The starting design is a 68-residue minibinder whose three helices sit against a largely helical face of the SKP1 component POZ domain-containing protein from Blastocystis hominis.

Target sequence: MQPQEGVETIKIISSDNKEFVVEKKIAFMSELIKHLYDVSPETSREIVVPDVSGDILGRVILFCSHHCDNPMPEIEKPLKSNKMEENVDKWDADFIDLEDSVLYQIVTASNYLMIQSLLDLAYP

Starting design: SDPDRASYLASMVQLFALVIVARVLKRGSNDVEELERYLRRVFGENSNDPELFEYIVETAIEYFLSLQ

A model of the two together, with the target as the first chain:
């Protein structure tokens, strides 16, 4: 059995025309992407995501793909130290080792894409 | 909505807040007001989502105070 065959994918296009072929299961973690797919013409499987650059979109997809079947553990309190590698797994520490403004763009893009909305956590 | 599952947005906010606190503390700052000023300087002026920004700030302050 070919592990890549039968996996349904969609093409997601960033605001600066970078293309990402993403498994539907991962892409649909974004309620925005699912909505855009549902309203798109049947003749097009290309979903354009406005206002998110390819660099940021790719990083968001990477985080979702990595954690899709292995959610990030909640960060324990009190913190173990002021060092990232002592509080989170190496993969997560490496993922977030970016300039402050890039990090903010990733978080705001995740919110814009409605990836497991804060609404599910903020209000019972 | 599933309360037993971690939100990926919440995870990203936690990572972001933690890395910012770590960077501020590494610079020798021990003042929560300086942490808040840093966050506001970098992100508050450009916030199109004030609830997300407030969540980031609150999370960062919580982490900062946990190390005191």
């Amino acid at each position: 059995m070919q592990p890549q065959e039968g996996v349904e994918t969609i093409k997601i296009i960033s605001s600066d025309n970078k293309e990402f072929v993403v498994e539907k299961k991962i892409a649909f973690m974004s309620e925005l992407i699912k909505h855009l797919y549902d309203v798109s013409p049947e003749t097009s499987r290309e979903i354009v995501v406005p206002d998110v650059s390819g660099d940021i979109l790719g990083r968001v997809i990477l985080f979702c793909s990595h954690h899709c079947d292995n959610p990030m553990p909640e960060i324990e309190k009190p913190l173990k130290s002021n060092k990232m590698e002592e509080n989170v797994d190496k993969w997560d520490a490496d993922f977030i080792d970016l300039e402050d403004s890039v990090l903010y763009q990733i978080v705001t893009a995740s919110n814009y894409l409605m990836i497991q909305s804060l609404l599910d956590l903020a209000y019972p | 909505s599933d309360p037993d599952r971690a939100s990926y947005l919440a995870s990203m906010v936690q990572l972001f807040a933690l890395v910012i606190v770590a960077r501020v503390l590494k610079r020798g700052s021990n003042d929560v007001e300086e942490l808040e000023r840093y966050l506001r300087r970098v992100f508050g002026e450009n916030s199109n989502d004030p609830e997300l920004f407030e969540y980031i700030v609150e999370t960062a302050i919580e982490y900062f105070l946990s190390l005191q």

The binder's first helix lays Met12, Leu15, Phe16, Leu18 and Val19 along a nonpolar stretch of the target that includes Phe63, Met84, Ile96 and Val107. Its second helix covers target Asp100 and Tyr104, and its third reaches the target loop around Leu79. Nothing here is measured in a lab: the structures are predicted, and each effect is judged by computation from the modelled interface.

## Design 1: positions 4 and 22

Asp4→Ser and Ala22→Ser leave the design about as likely to bind as the start, by the model. Position 4 has no steady target contact either way. Ser22 hydrogen-bonds to the backbone of target Asn82, which alanine only grazed, and rests on target Met84. These additions bring no evident benefit, and the start remains the current lead.

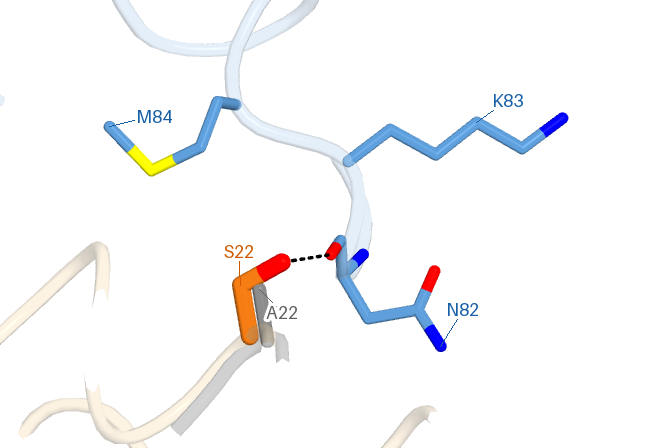
Ala22→Ser beside target Asn82, Lys83 and Met84, with the old side chain gray, the new one orange and target residues blue. Here and below, any dashes link polar atoms that lie close in one sampled model; the discussion ignores those that don't recur across predictions.

## Design 2: positions 4 and 12

Asp4→Ser with Met12→Leu gives a predicted gain. Ser4 again stays off the target, while Leu12 lies against target Phe63 and Ile106, as methionine did. Leucine is the likelier contributor, perhaps because it fills the same nonpolar site with less flexibility to lose, although it is not tested alone. Both swaps enter the current lead.

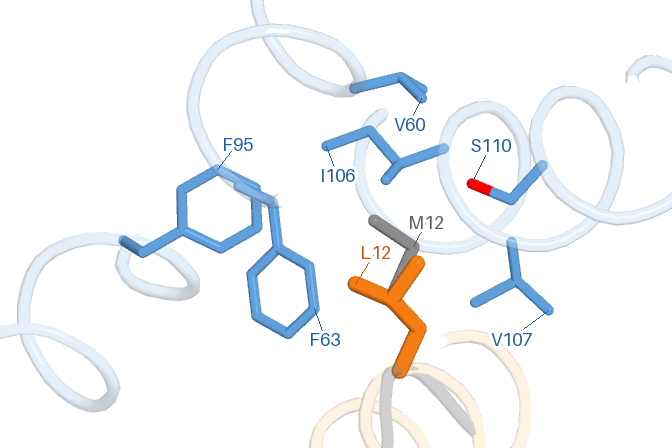
Met12→Leu among target Phe63, Phe95, Ile106 and Val107.

## Design 3: positions 10, 11, 43 and 53

With Ala10→Leu, Ser11→Leu, Phe43→Lys and Phe53→Ile, the design is less likely to bind, by the model. The new leucines find no new partners: Leu10 still meets target Leu121, and Leu11 target Phe63 and Met72. Lys43 keeps target Tyr104 but loses Asp100, and position 53 stays marginal. Crowding by the larger leucines is one possible cause.

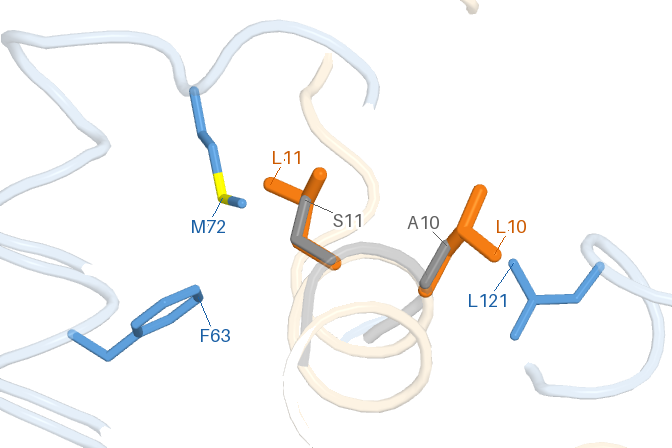
Ser11→Leu and Ala10→Leu near target Phe63, Met72 and Leu121.

## Design 4: positions 7, 14, 26 and 66

Ser7→Gly, Gln14→Asp, Lys26→Glu and Ser66→Glu together make binding more likely, by the model. Glu66 keeps serine's contact with target Pro78 and its hydrogen bond to the Leu79 backbone, and its longer chain also leans on Leu79. Gly7 and Asp14 only brush the target, and Glu26 stays clear. The extra loop contact may help, as may added negative charge near target Lys77, but the credit cannot be divided. All four swaps are carried forward.

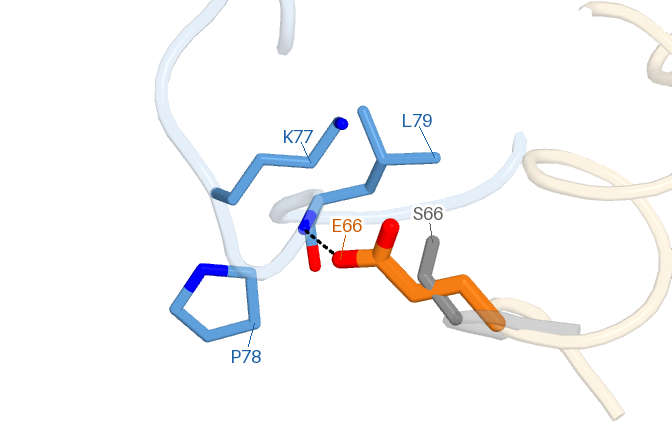
Ser66→Glu against target Lys77, Pro78 and Leu79.

## Design 5: positions 8, 11, 18 and 25

A design with Tyr8→Ile, Ser11→Leu, Leu18→Trp and Leu25→Tyr is a predicted loss. Ile8 and Leu11 both add target His67, Trp18 trades target Ile75 for Asn82, and Tyr25 remains peripheral. Meanwhile binder Glu66 loses target Pro78 and its hydrogen bond to Leu79. The bulky tryptophan also touches Leu79 and may unsettle that loop.

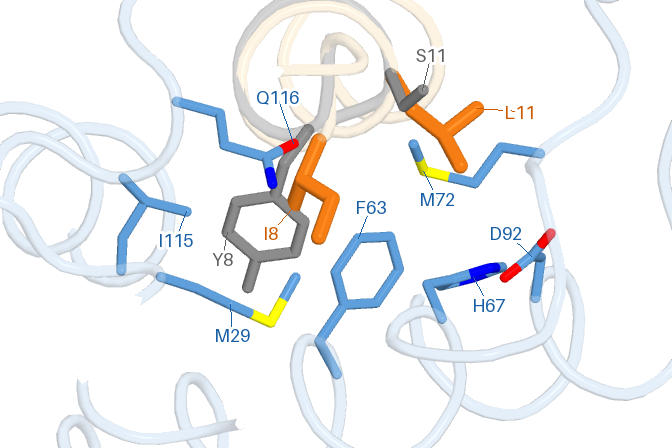
Tyr8→Ile and Ser11→Leu near target Met29, Phe63, His67 and Met72.

## Design 6: positions 1, 11, 19 and 22

Ser1→Gln, Ser11→Ile, Val19→Ala and Ala22→Glu lower the predicted chance of binding. Ile11 loses target Phe63, and the short Ala19 hardly reaches target Met84 and Ile96, where valine sat snugly. Glu22 gains a hydrogen bond to the backbone of target Met84, and position 1 stays free. Thinner packing along the first helix plausibly outweighs the new polar contact.

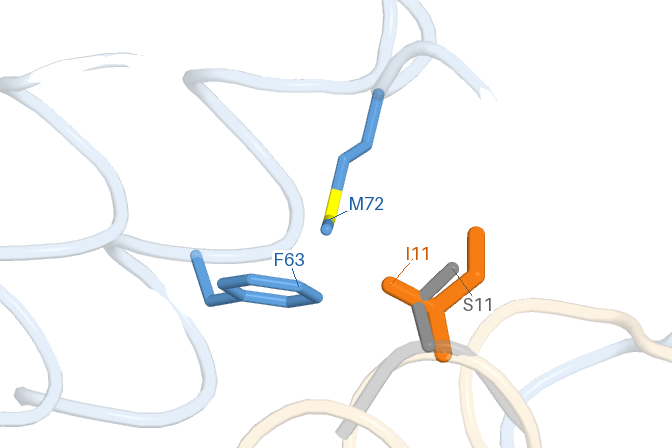
Ser11→Ile beside target Phe63 and Met72.

## Design 7: positions 16, 18, 38 and 43

Combining Phe16→Tyr, Leu18→Met, Tyr38→Arg and Phe43→Leu produces a large predicted loss. Tyr16 and Met18 keep their predecessors' partners. Arg38 turns a hydrogen bond with target Asp100 into a salt bridge, while Leu43 lets go of that aspartate. Binder Glu66 also loses its hold on target Leu79, though these shifts do not clearly account for so steep a drop.

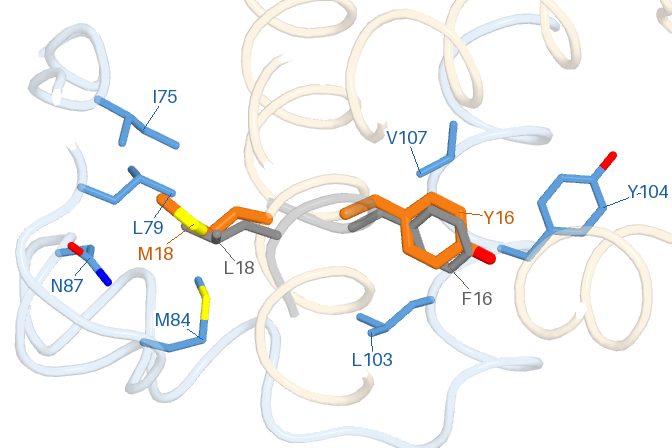
Leu18→Met and Phe16→Tyr, with target Leu79, Met84, Leu103 and Tyr104.

## Design 8: positions 5, 8, 18 and 20

After Arg5→Thr, Tyr8→Phe, Leu18→Glu and Ile20→Leu, the design is much less likely to bind, by the model. Thr5 and Phe8 add contacts, and Leu20 stays on target Asp100. Glu18 hydrogen-bonds to target Asn87 but abandons Ile75 and Leu79, and binder Glu66 comes off the same loop. A carboxylate is probably a poor substitute for leucine among these nonpolar side chains.

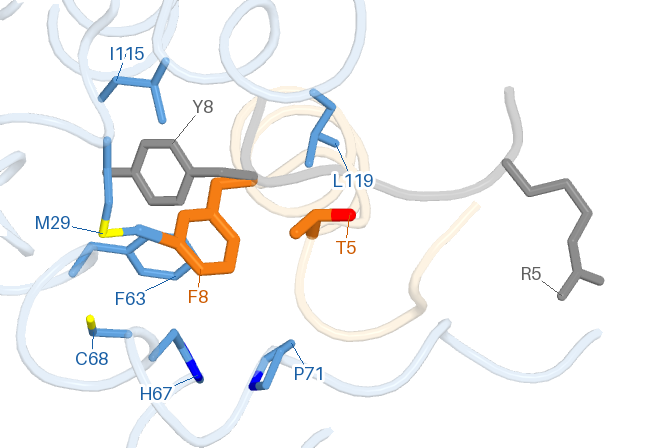
Tyr8→Phe and Arg5→Thr near target Met29, Phe63, His67 and Leu119.

## Design 9: positions 7, 43, 63 and 66

The model's verdict on Gly7→Asn, Phe43→Val, Tyr63→Ile and Glu66→Tyr is a large loss. Ile63 gives up target Lys77, and Tyr66 retains only target Pro78, with neither packing nor a hydrogen bond at Leu79. Val43 loses target Asp100, while Asn7 is marginal. The third helix's reduced coverage of the target loop is a reasonable suspect.

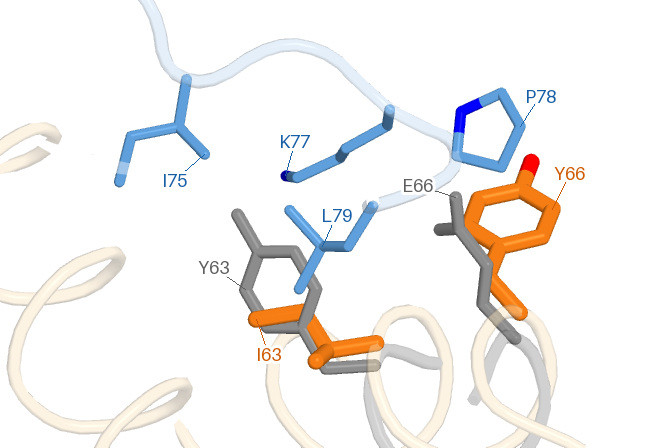
Glu66→Tyr and Tyr63→Ile along target Ile75, Lys77, Pro78 and Leu79.

## Design 10: positions 3 and 6

Pro3→Ser and Ala6→Ser make no appreciable predicted difference. Position 3 stays off the target. Ser6 gains a backbone hydrogen bond to target Gln116 and touches Leu121, while binder Tyr8 loses target Phe63. Contacts near this end of the chain seem to trade off cheaply, and the current lead stands.

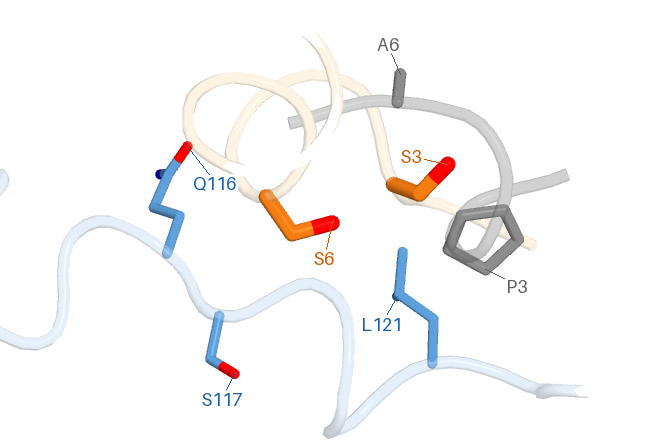
Ala6→Ser and Pro3→Ser near target Gln116, Ser117 and Leu121, with the old binder laid onto the new pose.

## Design 11: positions 19 and 66

Pairing Val19→Tyr with Glu66→Phe makes binding far less likely, by the model. Tyr19 keeps target Met84 and Ile96, adds Leu103 and hydrogen-bonds to Asp97. Phe66 rests on target Lys77 and Leu79, but its ring cannot supply the hydrogen bond to the Leu79 backbone. That missing bond echoes design 9, although strain from the larger residue at 19 could also contribute.

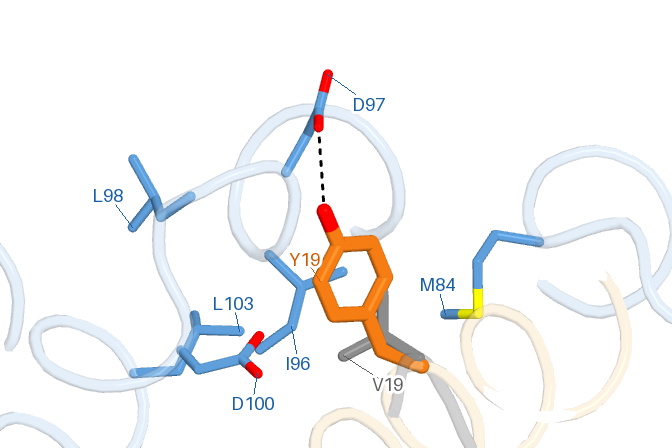
Val19→Tyr among target Met84, Ile96, Asp97 and Leu103.

## Design 12: positions 16 and 43

Phe16→Ala plus Phe43→Asn comes out as a predicted loss. The ring at 16 lay against target Leu103, Tyr104 and Val107, whereas alanine scarcely reaches the surface. Asn43 keeps target Tyr104 but not Asp100. Removing a large nonpolar side chain from the middle of the interface probably leaves a gap that its neighbors cannot fill.

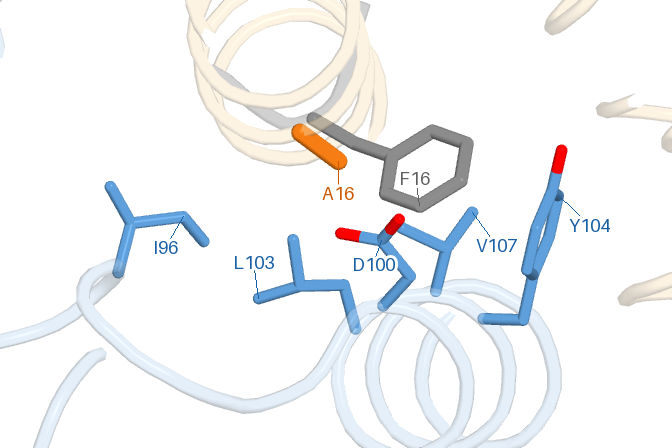
Phe16→Ala facing target Leu103, Tyr104 and Val107.

## Design 13: positions 1, 6, 23 and 38

Ser1→Ile, Ala6→Ser, Arg23→His and Tyr38→Lys sharply reduce the predicted likelihood of binding. Ile1 and Ser6 make no lasting contact. Arg23 offered both a salt bridge to target Asp100 and a hydrogen bond to the Leu98 backbone, while the shorter, mostly neutral histidine manages only a hydrogen bond to Asp100. Lys38 forms its own salt bridge there, yet the design suffers, as with Arg38 in design 7. Where the positive charge sits appears to matter.

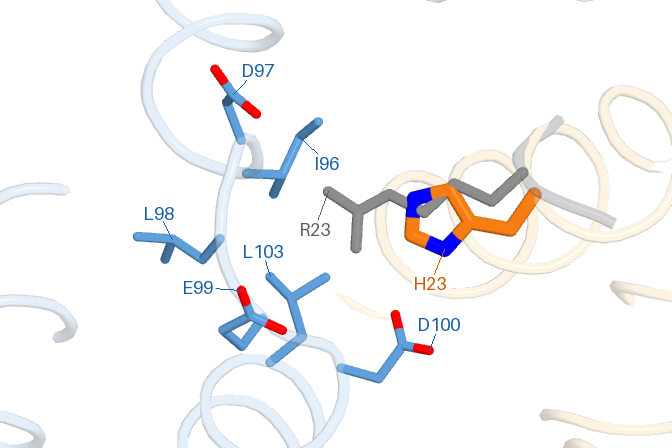
Arg23→His near target Leu98, Glu99 and Asp100.

## Design 14: positions 8, 12, 18 and 43

For Tyr8→Pro, Leu12→His, Leu18→Arg and Phe43→Ala, the model predicts a steep loss. The binder shifts on the target, and Pro8, a poor helix former, loses contact. Polar His12 leaves target Phe63, Phe95 and Ile106 for Ser110. Arg18 brings its charge close to target Lys77, and Ala43 keeps only target Tyr104. Disrupted nonpolar packing and charge repulsion may both contribute.

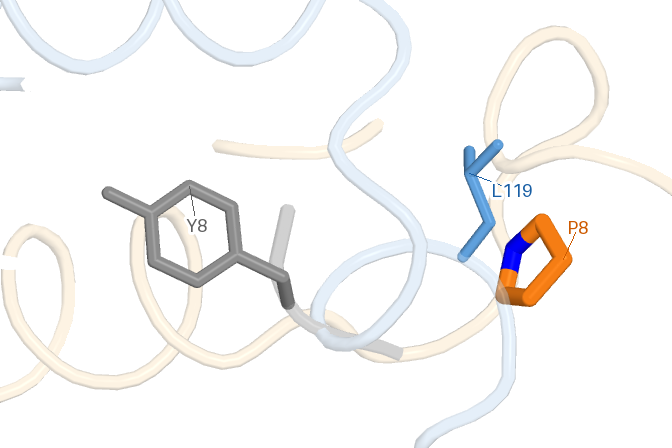
Tyr8→Pro with target Leu119, the old binder laid onto the new pose.

## Design 15: positions 16 and 53

With Phe16→Tyr and Phe53→Pro, predicted binding is essentially unchanged. Tyr16 still covers target Leu103 and Val107, although neither it nor Pro53 retains target Tyr104. Position 16 apparently accepts either aromatic ring, which suggests that the drop in design 7 involves its other swaps. Neither change is kept.

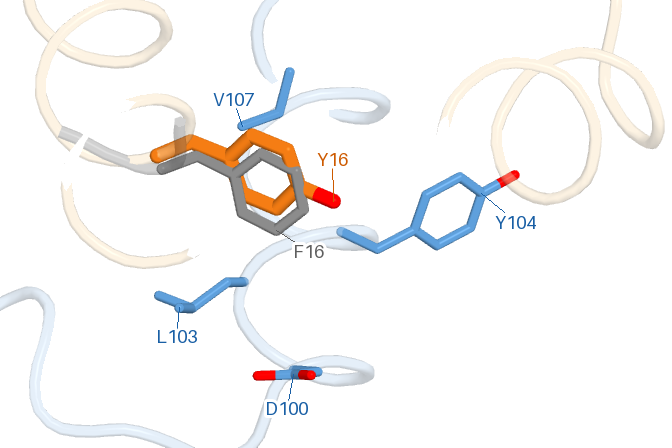
Phe16→Tyr beside target Leu103, Tyr104 and Val107.

## Design 16: positions 19 and 55

Val19→Lys and Tyr55→Trp yield a design that is more likely to bind, by the model. Lys19 gives up target Met84 but still lies along Ile96, then reaches on to hydrogen-bond with the Leu98 backbone and form a salt bridge with Asp100. Binder Arg23 and Tyr38 each lose a hydrogen bond nearby.

Position 55 makes no steady target contact before or after, so lysine is the likelier source of the gain. Its nonpolar stem and charged tip suit a site where a hydrophobic surface borders an acid. Both swaps join the current lead.

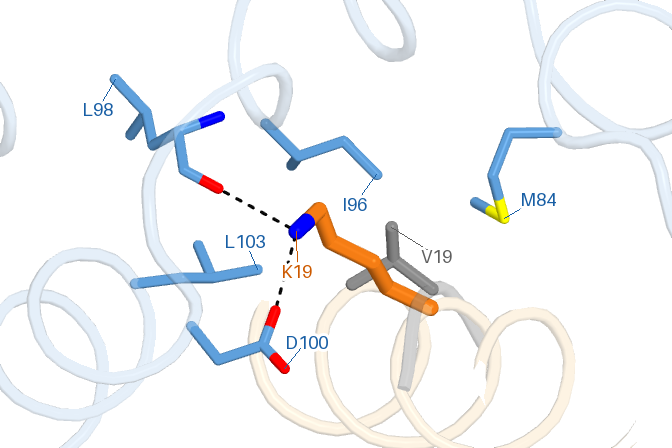
Val19→Lys among target Met84, Ile96, Leu98 and Asp100.

## Design 17: positions 6 and 43

Ala6→Ser and Phe43→Ala are neutral in the prediction. Ser6 stays clear of the target. Ala43 keeps target Tyr104 and loses Asp100, which binder Arg23 now packs against and Tyr38 hydrogen-bonds to. The ring at 43 looks dispensable here, so earlier losses cannot simply be blamed on its removal. The current lead is unchanged.

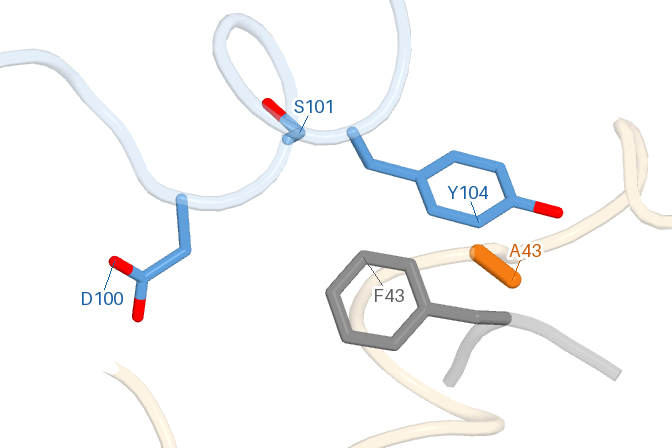
Phe43→Ala near target Asp100, Ser101 and Tyr104.

## Design 18: positions 7, 8, 20 and 21

Gly7→Ser, Tyr8→Ala, Ile20→Val and Val21→Ala end up level with the current lead, by the model. Tyr8 touched target Met29, His67 and Ile115 through Ser117, with hydrogen bonds to the His67 and Cys68 backbones. Ala8 meets only target Phe63, and the other three new residues make little or no contact. Tyrosine's many contacts therefore seem less important than they look. These swaps are not carried forward.

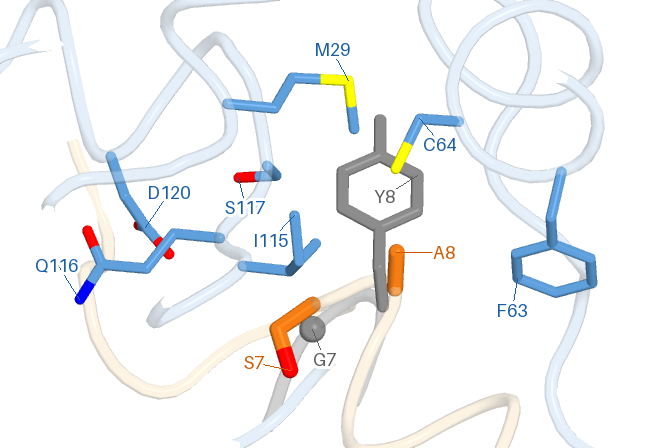
Tyr8→Ala and Gly7→Ser near target Met29, Phe63, Ile115 and Gln116.

## What the target asks of a binder

The best design overall is design 16, with a confidently modelled interface and a large predicted gain over the start. It carries Asp4→Ser, Ser7→Gly, Met12→Leu, Gln14→Asp, Val19→Lys, Lys26→Glu, Tyr55→Trp and Ser66→Glu.

Final sequence: SDPSRAGYLASLVDLFALKIVARVLERGSNDVEELERYLRRVFGENSNDPELFEWIVETAIEYFLELQ

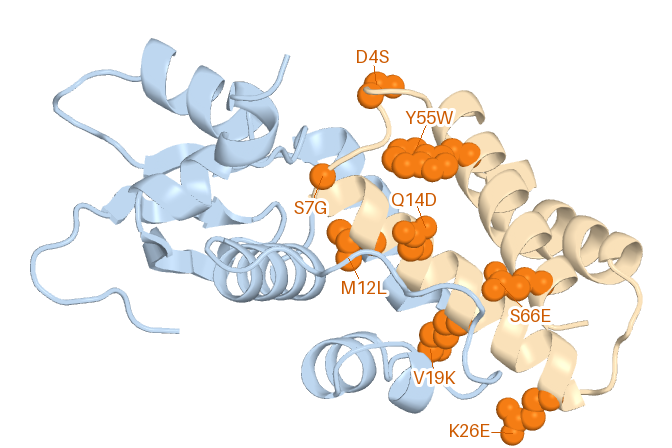
The final complex, with the target pale blue, the binder pale orange and side chains that differ from the start as orange spheres.

Since swaps come in groups, preferences at single positions are inferences. The predictions favor a nonpolar core on the binder's first helix: leucine at 12 against target Phe63 and Ile106, an aromatic ring at 16 over target Leu103 and Val107, and leucine at 18 against target Leu79 and Met84. Binder Leu15, never varied, lies within this core.

Around it, the predictions favor long positive side chains at 19 and 23 to meet target Asp100, and a residue at 66, such as glutamate, that hydrogen-bonds to the backbone of target Leu79. Binder positions 8 and 43 tolerate alanine, and extra contacts near the chain's start bring little.

The changes to avoid, each seen only in designs with predicted losses, are bulky aliphatic residues at 11, histidine at 12 or 23, alanine at 16, any tested replacement for Leu18, alanine or tyrosine at 19, a positive charge at 38 and an aromatic ring at 66.